Engineer: A histidine flanked by two lysines sits on a helix of our target, a histidine kinase from Flavobacteriaceae, possibly just one domain of it. The binder is a nanobody, and both chains are numbered sequentially, without an antibody scheme.

Target: METPNLNYINDLSGDNQEFKNKLIGILKRELPLEVELYENELKNGDYIQAALAVHKLKHKVSILGLEKSYYIASDYEDNLKEKSLVLKEDFENLLKAMQEFVIQL

Starting nanobody: EVQLVESGGGLVQAGGSLRLFCAASGFTFELALMAWLRQAPGKRREWVALILGSGSTAYADSVKDRFTISRDNAKNTVSLQMNSLKPEDTAIYFCARLDLRGRLLWGQGTQVTVSS

Structure prediction before any mutation:
């Protein structure tokens, strides 16, 4: 089962702790805001805006080393554009895992 | 094959400006985190700026407010606008990226020399 990790971040930063800390800082600041945006757009029934919010979140999926889960997010984004909620639970479980991981950093 | 090619370096007087370019090929550029690093003679390589696929950026404190990293996903390029250059900015500048599989690649570098 694929889990969030720092492999992507560590390979880029090497032993440069300042660089790593700034990248983690971006994740800590932006991830909760982007999740909230997604949740609000979906709650309001604005499926196109929810898909745009999922699109932004895909970049964070990638940065957290979630190579396979990226495609789940991509498929869910496409489903939302067609007003379908197929993969919603899978995607939201992914977001929960990402937020829990980022809090502990 | 994945390649990163830096260009735009040269000799410039202190206070001047240069724009560096990095041409990327052989990977899914839109998703890649891109960075600029530099290495001055006798010093360790240090990061300068990063830009995420989302467009979010971060800068080393030494270049903040003077340098701007940007990306053009249509052209697969990253650039570094360097303003208010100082002699301590003299270095070889390297473009770097990390793909979704965790592979890290560096270019050959481009020399920037800032004279007083």

How do they meet?

Analyst: The structures and outcomes here are all predictions, so experiments might tell a different story. That histidine is target His59, on a mostly helical surface. Binder Leu33, Trp47, Leu50, Leu52 and Leu98 cover a hydrophobic patch formed by target Tyr8, Leu12, Phe19, Leu23 and Ile63. Each step is compared with the best design so far, the reference, and mutations always name binder residues.

Engineer: What does p.Glu30Asn+p.Leu52Trp do, in CDR1 and CDR2?

Analyst: The pair underperforms the starting design in silico. Binder Glu30 only grazes target His55 and His59, while Leu52 rests on target Ile63. The variant has no reliable pose, so its contacts cannot be read and neither mutation can be singled out.

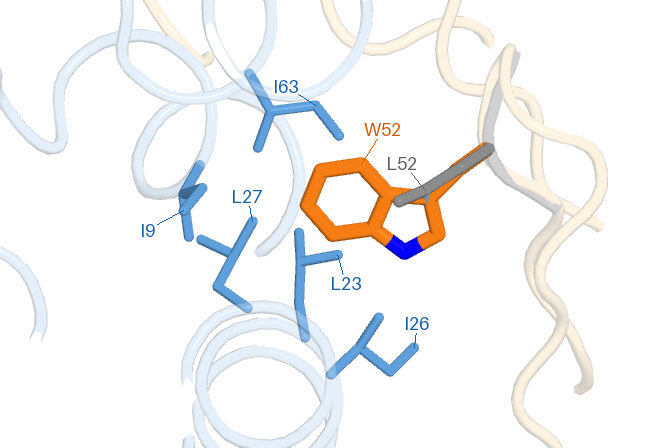
p.Leu52Trp overlaid on the earlier pose near target Leu23, Ile26 and Ile63, with the old side chain gray, the new one orange and target residues blue. The close-ups each come from a single predicted structure, whose polar contacts are dashed; the text follows the consensus of the predictions, so the two can differ.

Engineer: And p.Leu33Ile+p.Leu50Val, in the same two loops?

Analyst: In silico it ties with the reference, which stays. Position 33 switches from target Leu12 to Ile63, and the shorter Val50 keeps target Phe19 but loses Leu23. Both remain aliphatic, which may explain the tolerance.

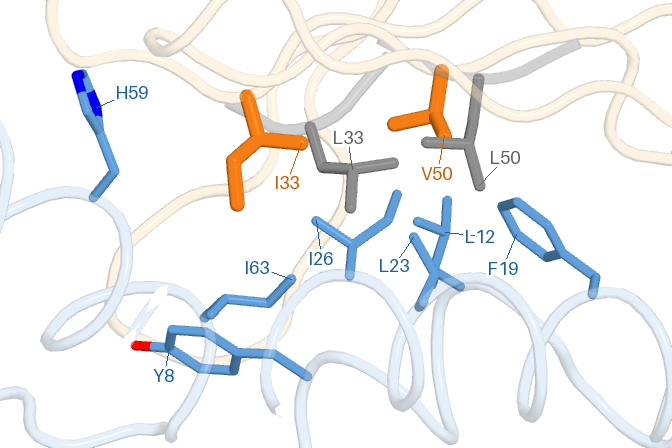
p.Leu33Ile+p.Leu50Val with target Leu12, Phe19, Leu23 and Ile63.

Engineer: How about p.Ala32Pro, in CDR1?

Analyst: It outperforms the reference in silico by a wide margin and takes its place. Alanine has no stable contact, whereas proline lies against target His59, Ser62 and Ile63. Hydrogen bonds appear from binder Glu30 to target His59, binder Ser54 to target Glu30, and the binder's Leu100 backbone to target Ser62, though Leu98 leaves target Leu12. The ring probably adds packing while stiffening the loop in a useful shape.

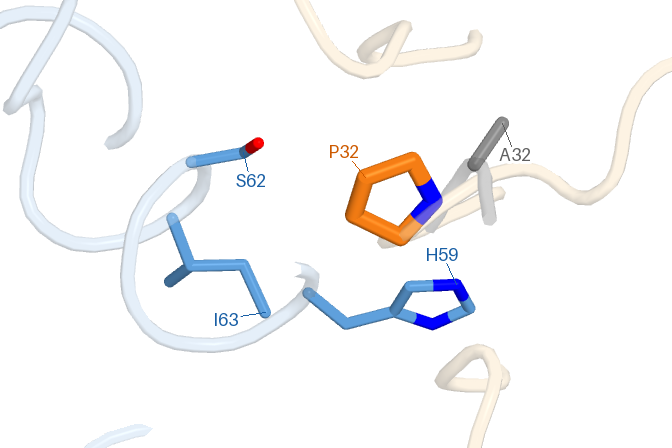
p.Ala32Pro with target His59, Ser62 and Ile63, the old binder overlaid on the new pose.

Engineer: With Pro32 in place, what comes of p.Gly53Tyr in CDR2?

Analyst: The computed result is level, so it is not kept. Glycine just brushes target His59, while tyrosine covers target His55, Lys56 and His59, and binder Glu30 also settles against His55. Aromatic rings can pack well with histidine and lysine, yet the added contact brings no clear gain.

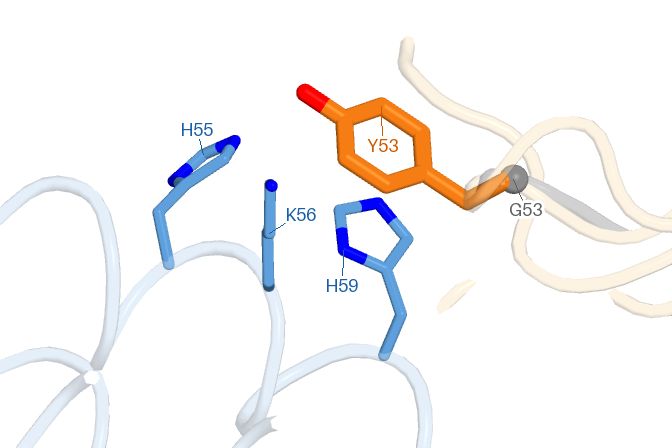
p.Gly53Tyr with target His55, Lys56 and His59.

Engineer: What about p.Leu98Ala, in CDR3?

Analyst: That underperforms in silico. Leucine spans target Tyr8 and Ile63, but alanine reaches only Tyr8. Neighboring contacts rearrange, and the binder's Leu100 backbone loses its bond to target Ser62. The small side chain probably leaves the hydrophobic patch underfilled.

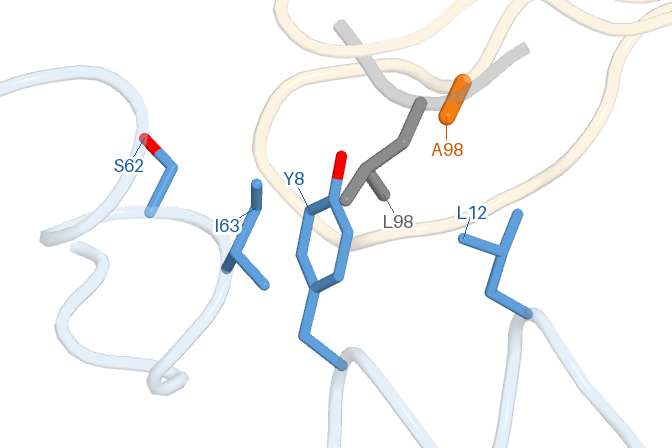
p.Leu98Ala with target Tyr8, Leu12, Ser62 and Ile63.

Engineer: What does p.Leu52Trp do by itself?

Analyst: It underperforms badly in silico. In this reference, leucine sits on target Leu23 and Ile26. Tryptophan keeps both and adds target Leu27, Lys60 and Ile63, while binder Leu104 loses target Asp11. The large ring may be wedging between the helices and disturbing the fit, so touching more residues need not help.

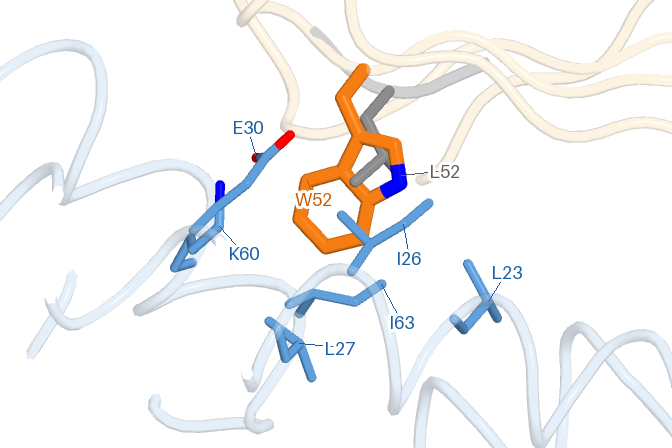
p.Leu52Trp with target Leu23, Ile26, Leu27, Lys60 and Ile63.

Engineer: And p.Tyr59Ser+p.Leu100Asp, in CDR2 and CDR3?

Analyst: The predictions show no real change, and the reference stands. Binder position 59 bonds to target Lys22 through its backbone, which serine does equally well. Asp100 keeps leucine's contacts with target Ser62 and Tyr70 and adds a hydrogen bond to Tyr70, while binder Glu30 loses its bond to target His59. Both positions may be forgiving because their backbones do much of the work.

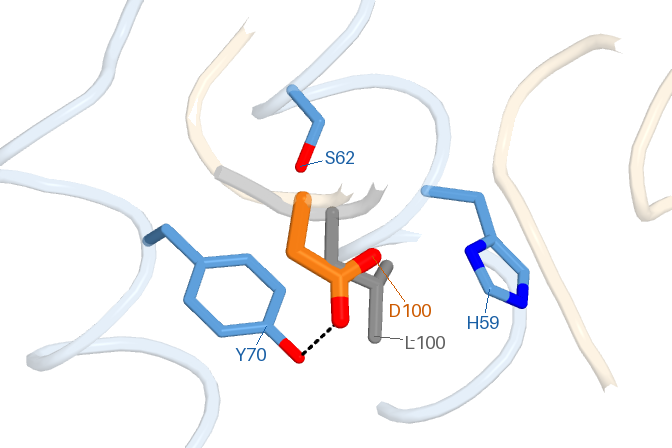
p.Leu100Asp with target His59, Ser62 and Tyr70.

Engineer: How does p.Leu50Phe fare, in CDR2?

Analyst: It comes out even in silico and is set aside. Leucine contacts target Phe19, and phenylalanine extends to target Lys22, Leu23 and Ile26 too. Taken with the earlier valine, this suggests room for hydrophobic side chains of several sizes.

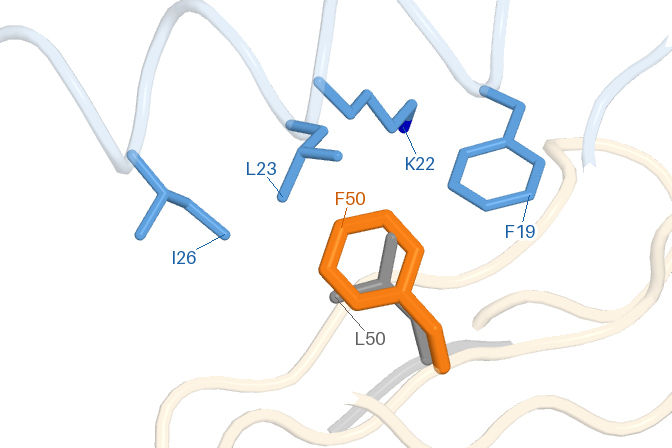
p.Leu50Phe with target Phe19, Lys22, Leu23 and Ile26.

Engineer: What happens with p.Leu33Val, in CDR1?

Analyst: In silico it underperforms sharply. Leucine bridges target Leu12 and Leu23, while valine keeps Leu12 and trades Leu23 for Ile63. Binder Leu100 loses its bond to target Ser62, and Leu104 leaves target Asp11. Since isoleucine was tolerated in an earlier pair, valine may simply be too small.

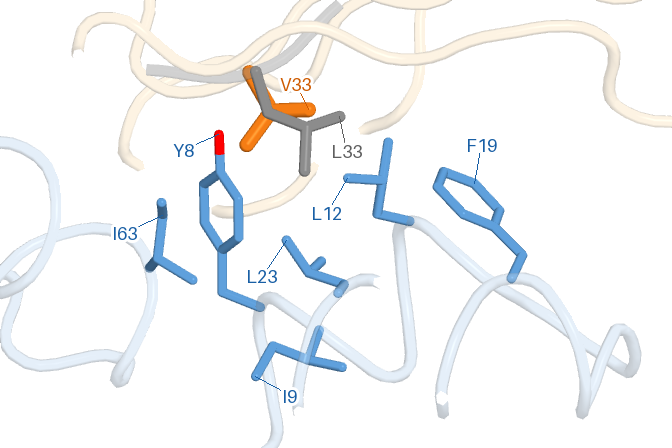
p.Leu33Val with target Leu12, Leu23 and Ile63.

Engineer: And p.Leu33Lys?

Analyst: This also underperforms heavily in silico. Leucine's seat on target Leu12 and Leu23 gives way to a complex with no dependable pose. Burying a charge among those leucines is a likely cost.

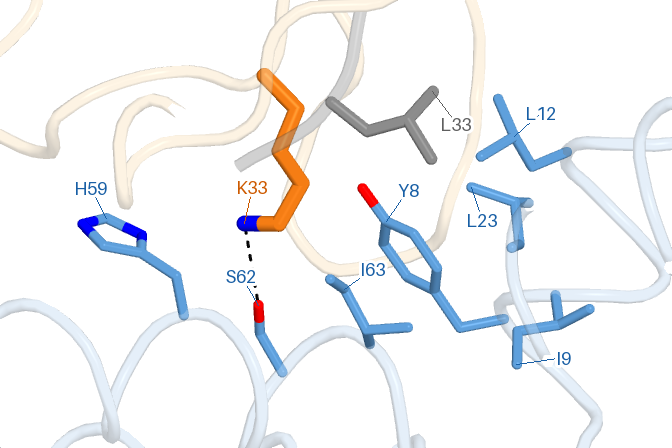
p.Leu33Lys with target Tyr8, Leu12, Leu23 and Ile63.

Engineer: What does p.Ala58Pro give, in CDR2?

Analyst: A design that underperforms in silico. Alanine lies against target Lys22, and proline adds target Ile26, so the contacts do not explain the drop. Proline may strain the backbone beside binder Tyr59, which bonds to that lysine.

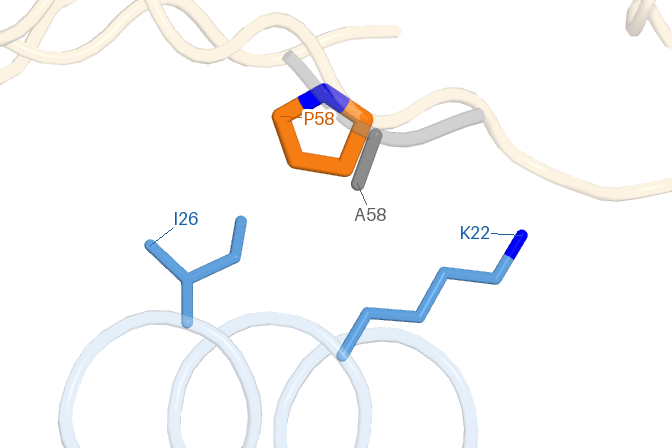
p.Ala58Pro with target Lys22 and Ile26.

Engineer: How about p.Ser56His, also in CDR2?

Analyst: The reference outperforms it in silico. Both serine and histidine touch target Ile26 and hydrogen-bond to target Glu30. With the contacts unchanged, a preference for the smaller side chain is only a guess.

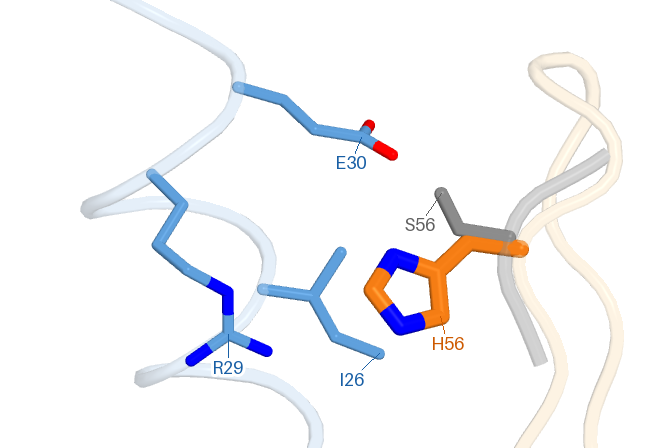
p.Ser56His with target Ile26, Arg29 and Glu30.

Engineer: And p.Gly102Lys, in CDR3?

Analyst: It underperforms by a large margin in silico. Glycine skims target Tyr8, and lysine merely skims target Glu67. Meanwhile binder Pro32 loses target Ile63, and Leu104 loses target Asp11. The loop may need a backbone shape that glycine adopts most easily.

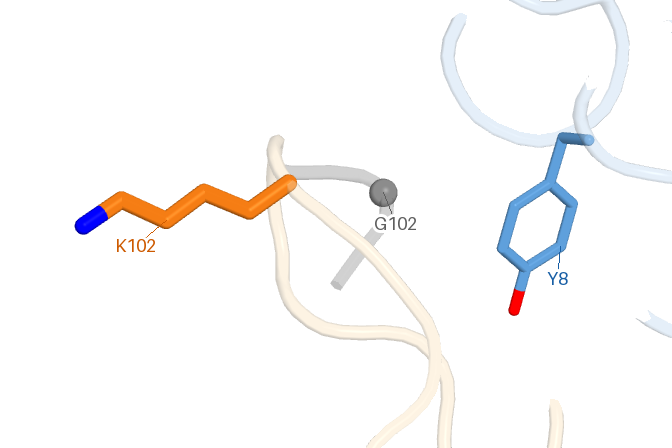
p.Gly102Lys with target Tyr8.

Engineer: What comes of p.Ala35Tyr, at the end of CDR1?

Analyst: In silico, this mutation underperforms severely. Alanine hardly reaches target Phe19, whereas tyrosine presses on target Leu12. Binder Leu104 comes off target Asp11 and Leu12, and Leu100 loses its bond to target Ser62. The ring probably crowds out CDR3.

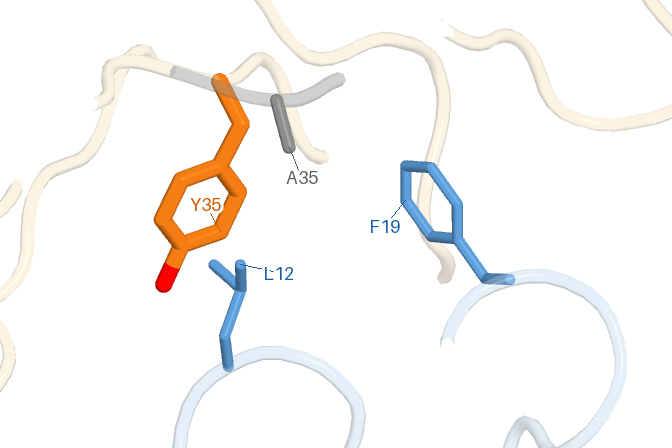
p.Ala35Tyr with target Leu12 and Phe19.

Engineer: What about p.Leu33Thr+p.Ser54Tyr, in CDR1 and CDR2?

Analyst: Together they underperform greatly in silico. Thr33 gives up target Leu12 and Leu23 and finds no lasting contact. Tyr54 trades serine's hydrogen bond to target Glu30 for packing on target His55, Lys56 and His59, and binder Glu30 loses its bonds to both histidines. A small polar residue at 33 is a plausible cause, but either mutation could contribute.

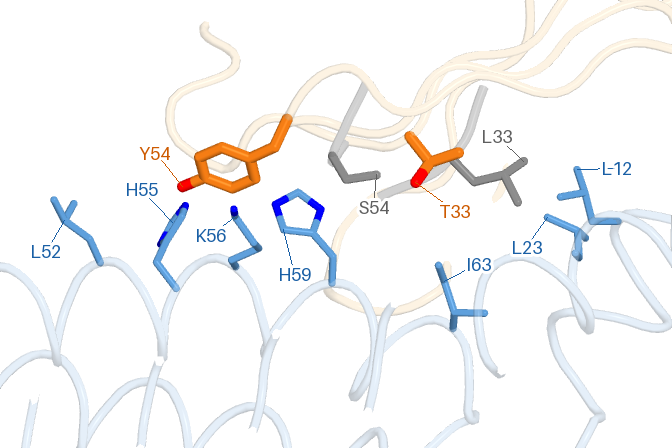
p.Leu33Thr+p.Ser54Tyr with target Leu12, Leu23, His55, Lys56 and His59.

Engineer: And p.Gly102Asp, in CDR3?

Analyst: It too underperforms markedly in silico. Glycine's light touch on target Tyr8 disappears, and aspartate has no steady partner. Binder Arg103 gains a salt bridge to target Asp11, but Pro32, Leu100 and Leu104 lose their contacts with target Ile63, Ser62 and Asp11, respectively. Both charges do poorly here, which points to loop shape or space.

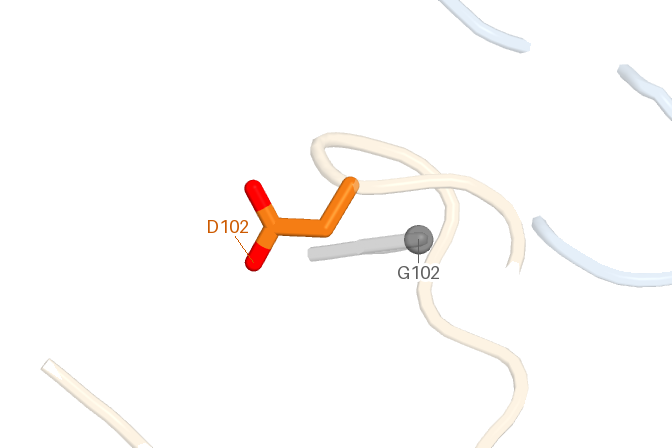
p.Gly102Asp, with the old binder overlaid on the new pose and no target residue near enough to draw.

Engineer: How does p.Leu33Glu+p.Leu98Phe do, in CDR1 and CDR3?

Analyst: The reference far outperforms it in silico. Glu33 leaves target Leu12 and Leu23 and only grazes target Tyr8, His59 and Ile63. Position 98 moves from target Tyr8 and Ile63 to Leu12, and binder Glu30 again loses its histidine bonds. A carboxylate probably suits this hydrophobic patch poorly, though phenylalanine's share is unknown.

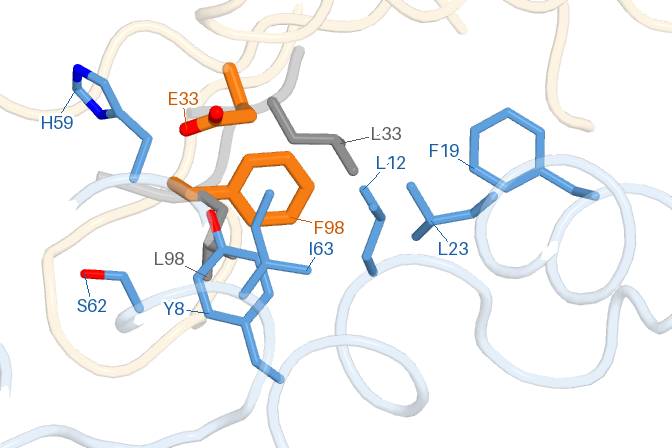
p.Leu33Glu+p.Leu98Phe with target Tyr8, Leu12, Leu23 and Ile63.

Engineer: What about p.Gly53Tyr+p.Arg101Pro, in CDR2 and CDR3?

Analyst: This pair outperforms the reference in silico and replaces it. Tyr53 again covers target His55, Lys56 and His59. Arg101 only brushes target Tyr8 and Tyr71, whereas Pro101 nestles against target Tyr70 and Tyr71 and takes over the backbone bond to target Ser62 from binder Leu100. The binder's Gly102 backbone now bonds to target Tyr8, and Leu100 reaches target His59, though binder Glu30 loses its bond there. Tyr53 alone was neutral, which suggests that proline matters, perhaps by setting the loop against the aromatic rings. It may still need Tyr53 as a partner.

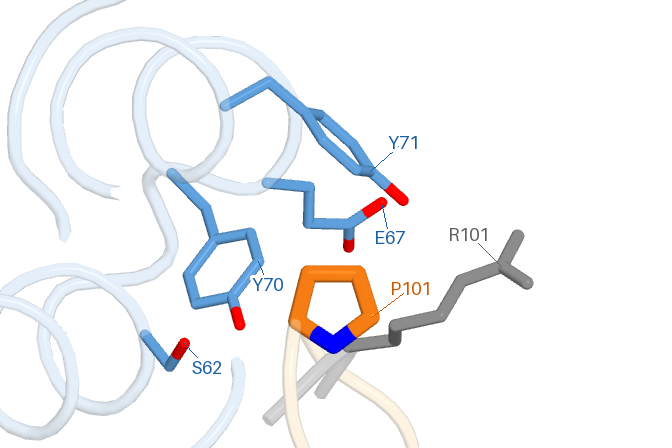
p.Arg101Pro with target Ser62, Glu67, Tyr70 and Tyr71.

Engineer: From there, what does p.Tyr53Leu+p.Gly102Asn do?

Analyst: It underperforms the new reference steeply in silico. Leu53 keeps target His59 but loses His55 and Lys56. Asn102 retains glycine's backbone bond to target Tyr8 and adds packing on target Tyr8 and Glu67, while binder Leu100 leaves target His59. The result fits a need for glycine at 102, but the two mutations cannot be separated.

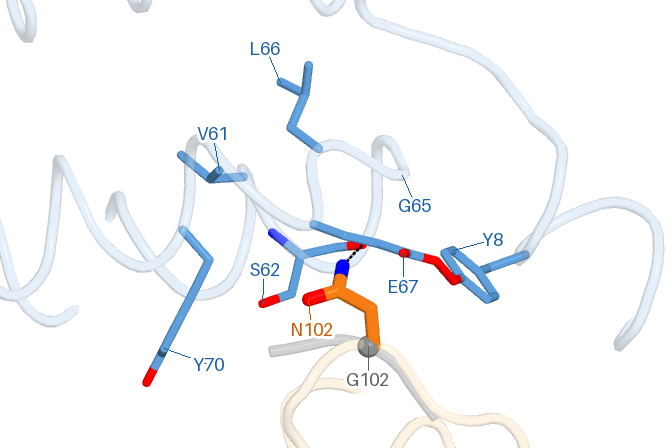
p.Gly102Asn with target Tyr8, Ser62, Glu67 and Tyr70.

Engineer: Which design is best overall?

Analyst: The one carrying p.Ala32Pro+p.Gly53Tyr+p.Arg101Pro. It far outperforms the start in silico, with a confidently predicted interface.

Final nanobody: EVQLVESGGGLVQAGGSLRLFCAASGFTFELPLMAWLRQAPGKRREWVALILYSGSTAYADSVKDRFTISRDNAKNTVSLQMNSLKPEDTAIYFCARLDLPGRLLWGQGTQVTVSS

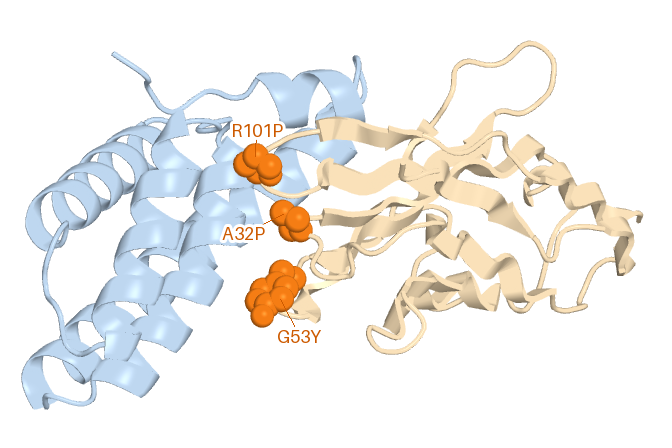
The whole final complex, with the target pale blue, the binder pale orange and side chains that differ from the start as orange spheres.

Engineer: So what does this target want from a binder?

Analyst: The predictions favor a hydrophobic center that fits without crowding. That means leucine-sized aliphatic side chains at binder positions 33, 52 and 98, facing target Tyr8, Leu12, Leu23, Ile26 and Ile63. Around them, they favor Pro32 against target His59 and Ile63, and Pro101 against target Tyr70 and Tyr71, accompanied by Tyr53 over the target's histidines. Small residues appear to suit binder positions 35, 56 and 58, with Ser54 and Ser56 bonding to target Glu30, and glycine is preferred at 102. Binder positions 50, 59 and 100 look more permissive.

The models disfavor charged or undersized residues at binder position 33, alanine at 98, bulky rings at 35 and 52, histidine at 56, proline at 58 and the side chains tried at 102. Extra contacts alone are a poor guide to predicted binding, especially when they cost CDR3 its hold on the target.